Stepwise changes to an antibody Fv against a DUF3168 domain-containing protein

Target, a DUF3168 domain-containing protein from Eubacteriales: MIEEILKDALQQVDGLAGKVYKLAAPKDATAPYAVFGKHDDTELQDLDGGTGFWTGNLELHLLAANYAALKALEQGVKRACRTAEGKVTADGLEVCEMRARVAETEEALPNTKLEHSEMEVTASWLET

Starting Fv: VH: EVKLQESGGGLVQPGGSLKLSCATSGFTFNLLVMYWVRQTPEKRLEWVAYIITVNLKEYYPDTVKGRFTISRDNAKNTLYLQMSRLKSEDTAMYYCARLILRQGSLYWGQGTTVTVSS VL: DIVLTQSPSSLSASLGDTITITCHASQNVNDKLSWYQQKPGNIPKLLIYKASNLQTGVPSRFSGSGSGTGFTLTISSLQPEDIATYYCQQANGNSLTFGGGTKLEIK

Predicted complex (target, then binder):
Amino acid sequence: MIEEILKDALQQVDGLAGKVYKLAAPKDATAPYAVFGKHDDTELQDLDGGTGFWTGNLELHLLAANYAALKALEQGVKRACRTAEGKVTADGLEVCEMRARVAETEEALPNTKLEHSEMEVTASWLET
Amino acid sequence: EVKLQESGGGLVQPGGSLKLSCATSGFTFNLLVMYWVRQTPEKRLEWVAYIITVNLKEYYPDTVKGRFTISRDNAKNTLYLQMSRLKSEDTAMYYCARLILRQGSLYWGQGTTVTVSS
Amino acid sequence: DIVLTQSPSSLSASLGDTITITCHASQNVNDKLSWYQQKPGNIPKLLIYKASNLQTGVPSRFSGSGSGTGFTLTISSLQPEDIATYYCQQANGNSLTFGGGTKLEIK
Repeated sequence: MIEEILKDALQQVDGLAGKVYKLAAPKDATAPYAVFGKHDDTELQDLDGGTGFWTGNLELHLLAANYAALKALEQGVKRACRTAEGKVTADGLEVCEMRARVAETEEALPNTKLEHSEMEVTASWLET
Repeated sequence: EVKLQESGGGLVQPGGSLKLSCATSGFTFNLLVMYWVRQTPEKRLEWVAYIITVNLKEYYPDTVKGRFTISRDNAKNTLYLQMSRLKSEDTAMYYCARLILRQGSLYWGQGTTVTVSS
Repeated sequence: DIVLTQSPSSLSASLGDTITITCHASQNVNDKLSWYQQKPGNIPKLLIYKASNLQTGVPSRFSGSGSGTGFTLTISSLQPEDIATYYCQQANGNSLTFGGGTKLEIK
């Protein structure tokens, strides 16, 4: 699963080891942490049907105690996603490209002291 | 297209209970701050609960605290509002809504009517 | 909670008029103020977000201005379909709050 490669890469970011969650963090989670959402995957089609080449977008949320920590996480995530390129999943998916970008400037979450950033992770991969 | 569809409204006597549901479809990849907002017969809009889906923290105004519980089933992408010890002043149209954080605006569901009457 | 006070509570105007509706916040909400139109039997429809940004598909005769605690919705060249109730809503506090609404009638 491409999500496993993303999760492994994100856990290499300083402060995120063991703090990368799918869909929701535990209520007792402490900053920093990352939460990634569901993703859309699209297979490139040709005249014979599917090509085995896929693209996907994943929504990623970073939470940090302050603005400086948040910006450091963003930079770490961008670098970590690049290290995923060329890796192969256990089920034979080869990552061709993985890029992270800040999708929009986000406001702080309501009723919390956490700084929040939304990032978009764009990936492409081949079935082998 | 994103769709929020509420259900579970109806007529209930004072002191009764009701569980509202909000089925979400067409959502792909959003951090969700989800609200239940009600519109009274006098057309006033007021929030009654919200949940931050990233960390599952729940928030309530004093008017419903201890009587209403918001929850989300991540596996079913369904938002709930458990209402108990209902009062006549809880009579309203109840909307499920998603807060669009960068805009500060709401994406509204269709609403479900709750009537609390003897 | 941040209290939003809308003025006027009701308004009667003629076709073609320009009208203004105000929303005063009890605390600073920066630019996190939205305006909604609600016609009878319908759900609220977003008009303006972040004080002055026109939502896609909303006619340009609607405009919003203000920041901090004072905000204005302006509707120019009133049309018959503008009969509705208008609400402001803020998103800068710990929770969303709404104005009391302004009912617009056209003579």

The site spanned a strand surface of the target, including Val35, Glu59, Leu63 and Glu104, and two loops, one around Ala25 and one around Pro110. The starting Fv engaged the first loop through CDR-H2 and met the second with VH Val33, VH Tyr50, VH Tyr59, VL Lys32 and VL Asn94. Antibody residues are marked VH or VL and numbered sequentially along each chain; unmarked residues belong to the target. All structures and effects on binding were computed from a model of the interface, and none was measured. The starting Fv served as the current lead at the outset.

1. Changing VH leucine 101 to tyrosine and VL lysine 32 to arginine gave a poorer predicted binder. VH Leu101 had skimmed the Pro110 loop, and the tyrosine settled against Glu107. However, the salt bridge from VL Lys32 to Glu107 dwindled to a faint contact with arginine. Its loss may have outweighed the new packing, including that of VH Asn74 against Leu23.

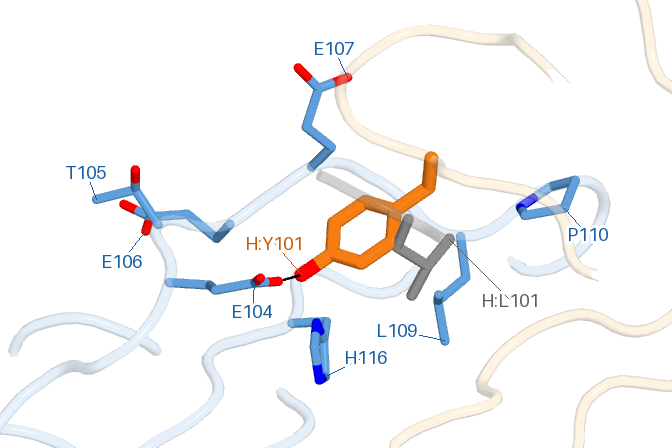
VH leucine 101 to tyrosine near target Glu107 and Pro110, with the old side chain gray, the new one orange and target residues blue. The close-ups each come from a single predicted structure, whose polar contacts are dashed; the text counts only contacts that most of the models share.

2. A mutant combining VH isoleucine 52 to tyrosine with VH arginine 102 to lysine came out far behind in the prediction. VH Ile52 had lain at the edge of Leu109, Pro110 and Thr112, and VH Arg102 against Glu104. The mutant could not be placed reliably on the target, so its contacts offered no explanation.

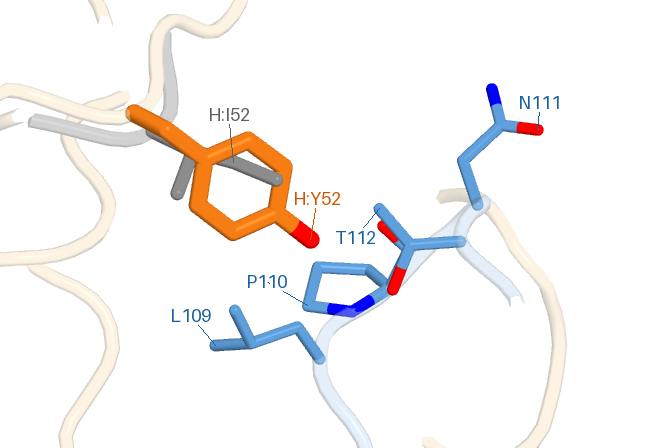
VH isoleucine 52 to tyrosine, overlaid on the earlier pose beside target Leu109, Pro110 and Thr112.

3. With VH lysine 57 to glutamine and VH arginine 102 to lysine, the Fv was expected to be a stronger binder, and both changes entered the current lead. VH Lys57 had only grazed the like-charged Lys27, whereas neutral glutamine hydrogen-bonded to its backbone. In CDR-H3, VH Lys102 kept the packing against Glu104 and added a salt bridge to it and a hydrogen bond to the Thr105 backbone. Either change could have contributed. Since mutant 2 shared this lysine, its tyrosine became the likelier cause of that setback.

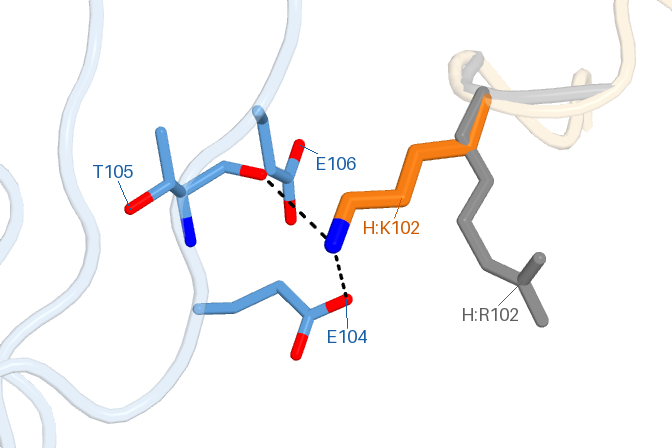
VH arginine 102 to lysine beside target Glu104, Thr105 and Glu106, with the earlier binder overlaid on the new pose.

4. VH leucine 32 to tryptophan, together with VH leucine 101 to phenylalanine, was predicted to be very harmful. VH Leu32 in CDR-H1 had rested against His61 and His116, while VH Leu101 brushed the loop from Glu106 to Pro110. No dependable complex emerged, although crowding of the histidines by tryptophan was one possible cause.

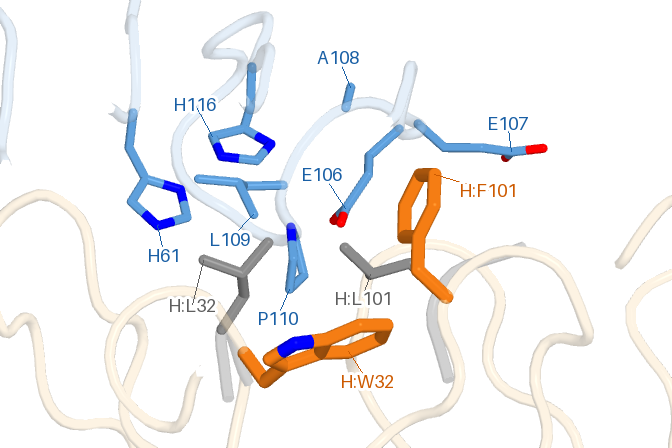
VH leucine 32 to tryptophan and VH leucine 101 to phenylalanine, overlaid on the earlier pose near target His61, His116 and Glu107.

5. Pairing VH leucine 32 to tyrosine with VH valine 54 to methionine produced a much poorer predicted binder, with an uncertain placement. VH Val54 had formed a backbone-to-backbone hydrogen bond with Ala25 and lain against His61 and Leu63. Both original residues touched His61, so enlarging them together may have overfilled this area.

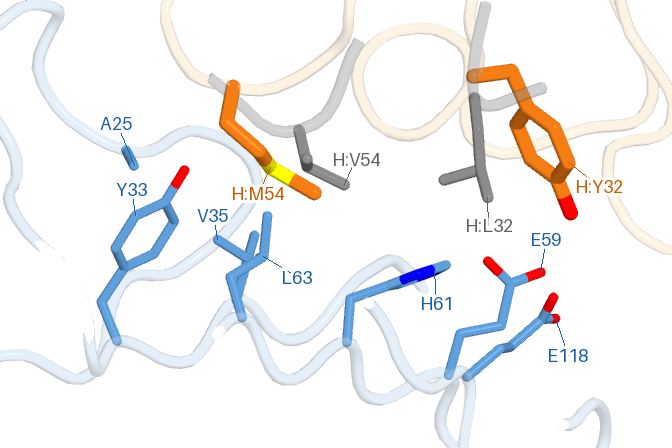
VH valine 54 to methionine and VH leucine 32 to tyrosine near target Ala25, His61 and Leu63.

6. The mutant carrying VH leucine 32 to phenylalanine and VH leucine 101 to methionine was expected to be a far weaker binder. Again there was no trustworthy pose. The recurring result suggested that an aromatic ring fitted badly where VH Leu32 met His61 and His116, though each such ring had come with a second change.

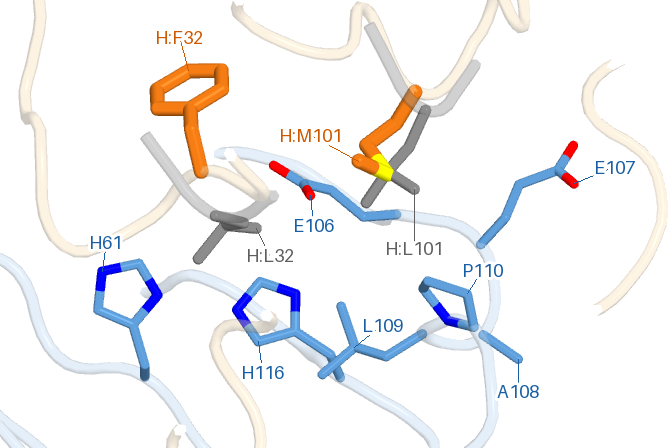
VH leucine 32 to phenylalanine and VH leucine 101 to methionine, overlaid on the earlier pose near target His61, His116 and Pro110.

7. Changing VH phenylalanine 29 to isoleucine and VH valine 54 to tyrosine put the Fv far behind in the prediction. The ring of VH Phe29 had covered Glu59 and His61, and isoleucine offered no such flat face. Tyrosine also added bulk where the compact valine had met His61 and Leu63. Either might have mattered, but the binding mode was left unresolved.

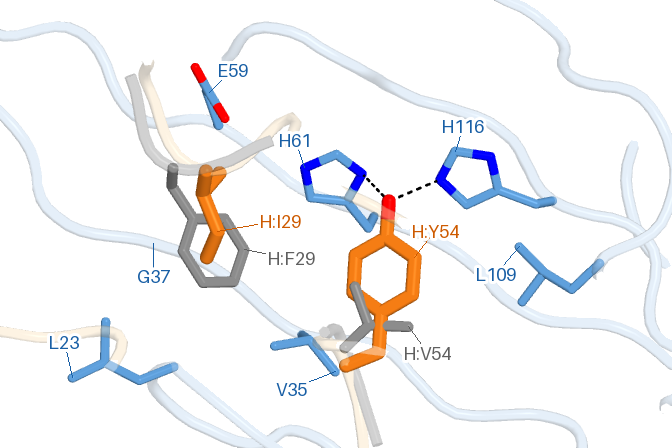
VH valine 54 to tyrosine and VH phenylalanine 29 to isoleucine near target Val35, Glu59 and His61.

8. VH asparagine 30 to arginine, VH isoleucine 52 to methionine and VL lysine 32 to arginine were together predicted to be very harmful. VH Asn30 had lacked a consistent partner, VH Ile52 had leaned on Leu109, and VL Lys32 had paired with Glu107. Arginine had not preserved that salt bridge in mutant 1, but without a credible pose the cause here remained open.

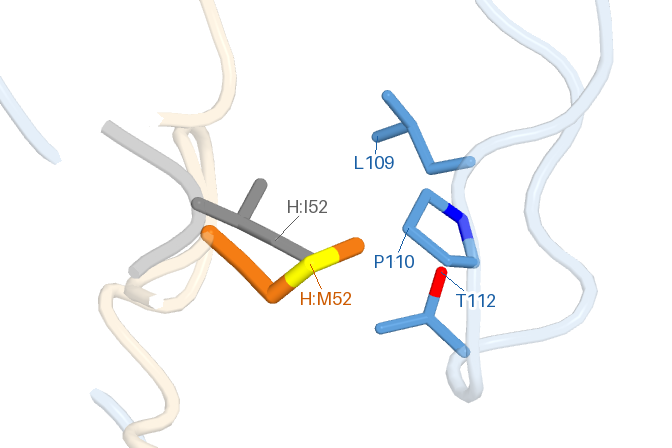
VH isoleucine 52 to methionine, overlaid on the earlier pose beside target Leu109, Pro110 and Thr112.

9. A much poorer predicted binder resulted from VH threonine 28 to serine, VH valine 33 to glycine and VH tyrosine 59 to phenylalanine. The original residues had grazed Glu59, lain against Pro110 and met Asn111, respectively. The mutant's position was uncertain. Glycine removed a nonpolar side chain suited to the proline ring, a plausible cost that was not isolated.

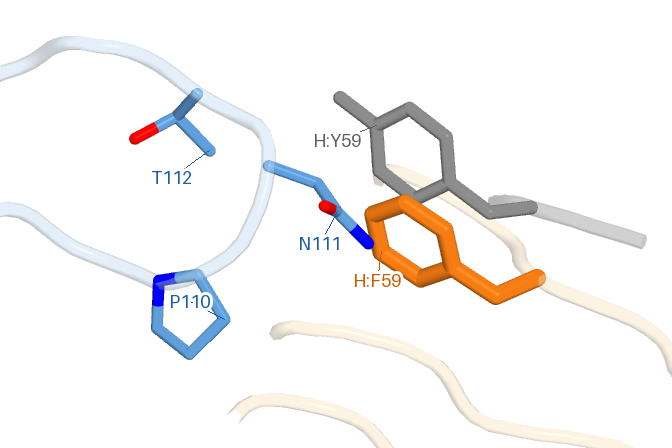
VH tyrosine 59 to phenylalanine beside target Pro110, Asn111 and Thr112.

10. After VH valine 33 to serine and VL asparagine 94 to glutamine, the Fv was expected to be a much weaker binder. No reliable pose showed what became of the valine's contact with Pro110 or the asparagine's with Asn111. As in mutant 9, the loss of hydrophobic cover for Pro110 was a reasonable suspect.

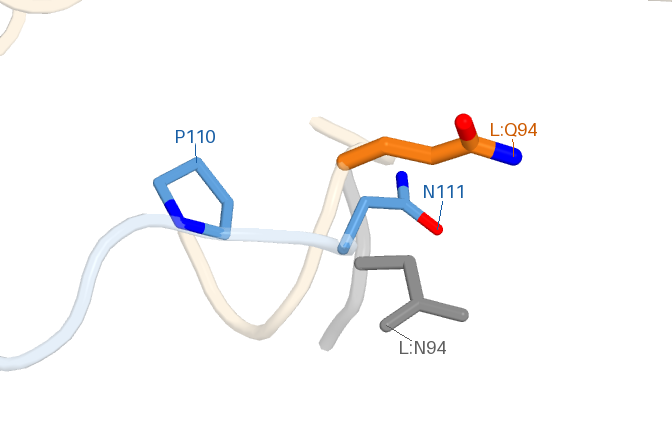
VL asparagine 94 to glutamine, overlaid on the earlier pose beside target Pro110 and Asn111.

11. VH tyrosine 59 to asparagine with VH lysine 102 to tyrosine came out far behind in the prediction. The shorter VH Asn59 scarcely reached Asn111, against which the ring had rested. VH Tyr102 found no steady partner, giving up the salt bridge and packing with Glu104 and the bond to the Thr105 backbone. A backbone hydrogen bond from framework VH Ala75 to Lys38 also disappeared. These losses together probably explained the drop.

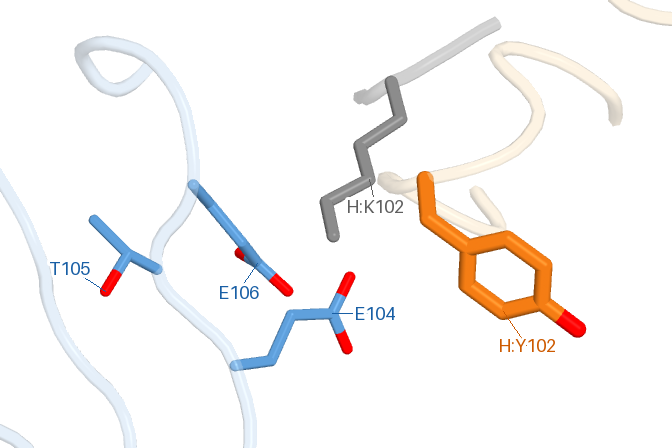
VH lysine 102 to tyrosine beside target Glu104, Thr105 and Glu106.

12. Combining VH asparagine 30 to lysine, VH leucine 32 to alanine and VH tyrosine 59 to tryptophan was predicted to be severely harmful. Alanine offered less surface to His61 and His116, and tryptophan put a larger ring by Asn111, while the replaced asparagine had no regular contact to lose. The complex was too uncertain to distinguish these effects.

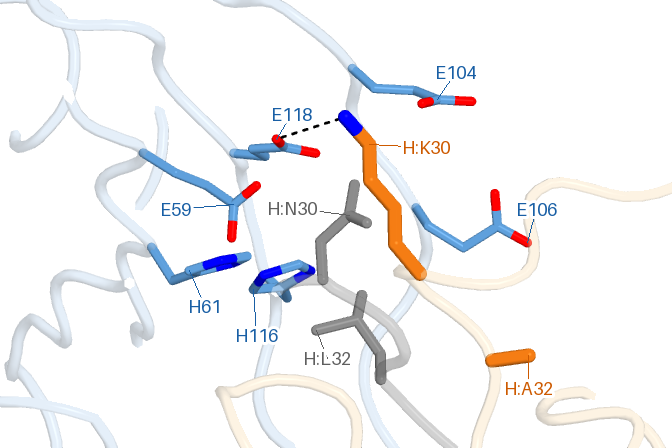
VH asparagine 30 to lysine and VH leucine 32 to alanine near target Glu59, His61 and His116.

13. The Fv with VH isoleucine 52 to serine and VH lysine 102 to asparagine was a far poorer predicted binder and lacked a convincing pose. Serine removed most of the nonpolar surface that had met Leu109, and asparagine could not form a salt bridge with Glu104. Together with mutant 11, this suggested a need for positive charge at VH 102.

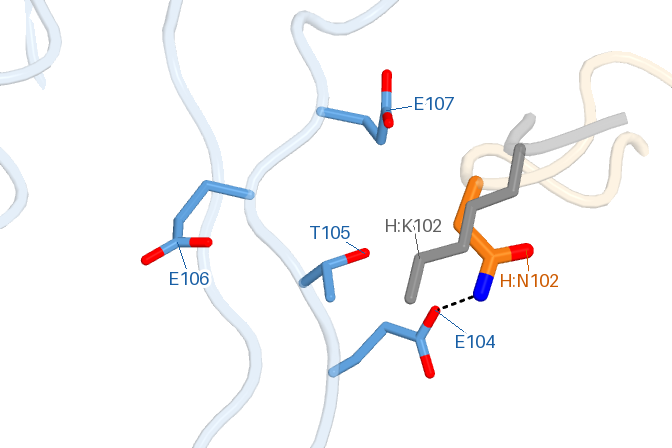
VH lysine 102 to asparagine beside target Glu104, Thr105 and Glu106.

14. VH tyrosine 50 to phenylalanine with VH isoleucine 52 to histidine was predicted to be harmless but brought no clear gain, and the current lead stayed. Lacking the hydroxyl, VH Phe50 lost the hydrogen bond to Asn111 and rested against that residue instead of Pro110. VH His52 kept the Leu109 contact and hydrogen-bonded to the Pro110 backbone. VH Leu101 gained packing with Pro110, while VH Lys102 lost its packing with Glu104. Gains and losses appeared to cancel.

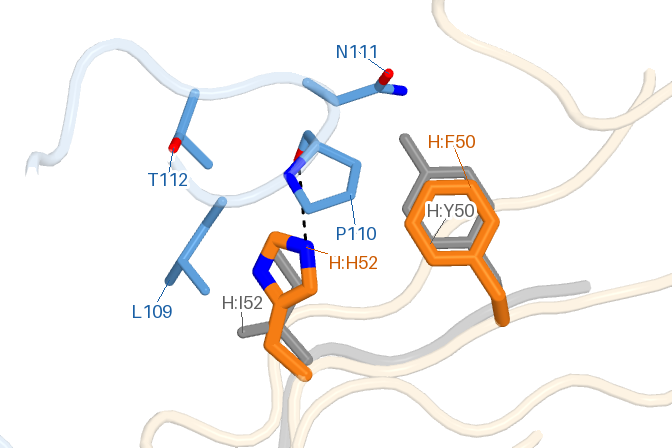
VH isoleucine 52 to histidine and VH tyrosine 50 to phenylalanine beside target Leu109, Pro110 and Asn111.

15. With VH leucine 31 to proline, VH leucine 32 to proline and VL alanine 91 to serine, the mutant came out far ahead in the prediction and became the current lead. VH Pro32 kept His116 but exchanged His61 for Leu109, and nearby VH Phe29 left His61 and gained Glu120. Neither VH 31 nor VL 91 had a steady target contact before or after. Proline restricts the backbone, so the pair may have held CDR-H1 in a better-fitting shape, but no single change could be credited.

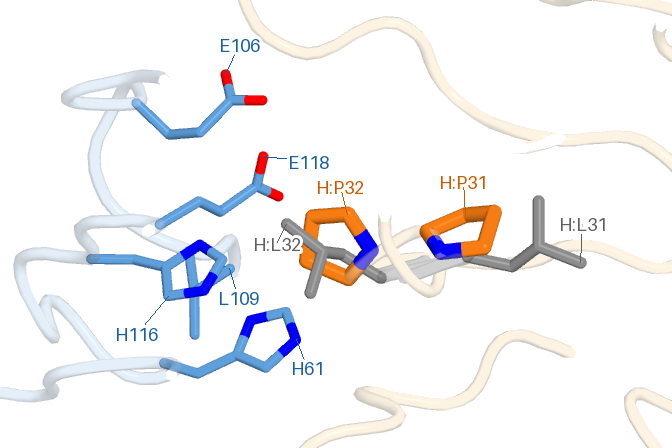
VH leucine 32 to proline and VH leucine 31 to proline near target His61, Leu109 and His116.

Mutant 15 was the best design overall, a far better predicted binder than the starting Fv, with a confidently modelled interface. It carried VH Pro31, VH Pro32, VH Gln57, VH Lys102 and VL Ser91.

Final Fv: VH: EVKLQESGGGLVQPGGSLKLSCATSGFTFNPPVMYWVRQTPEKRLEWVAYIITVNLQEYYPDTVKGRFTISRDNAKNTLYLQMSRLKSEDTAMYYCARLILKQGSLYWGQGTTVTVSS VL: DIVLTQSPSSLSASLGDTITITCHASQNVNDKLSWYQQKPGNIPKLLIYKASNLQTGVPSRFSGSGSGTGFTLTISSLQPEDIATYYCQQSNGNSLTFGGGTKLEIK

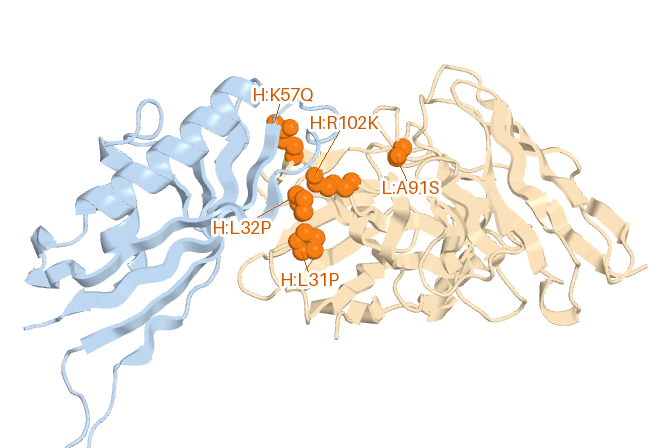
The whole final complex, with the target pale blue, the binder pale orange and side chains that differ from the start as orange spheres.

On the target's strands, the predictions favored aromatic VH Phe29 across Glu59, Ala103 and Glu118 to Glu120, compact VH Pro32 against His116 and neighboring Leu109, and positively charged VH Lys102 at Glu104 and the Thr105 backbone. Around Pro110 they favored nonpolar cover from VH Val33 and VH Ile52 and the ring of VH Tyr50, with VH Tyr59 and VL Asn94 against Asn111. At the other loop, small VH Val54 bonded to the Ala25 backbone while meeting His61 and Leu63, and acidic VH Glu58 paired with Lys27. The VH Gln57 hydrogen bond and the VL Lys32 salt bridge were not among the final contacts, so neither appeared essential.

The predictions argued against aromatic residues or alanine at VH 32, larger side chains at VH 54, glycine or serine at VH 33, uncharged residues at VH 102, and replacing VH Tyr59 or VL Lys32. At VH 52, histidine was tolerated alongside VH Phe50, whereas mutants with tyrosine, methionine or serine fared badly. Every mutant held several changes, so these preferences remained inferences.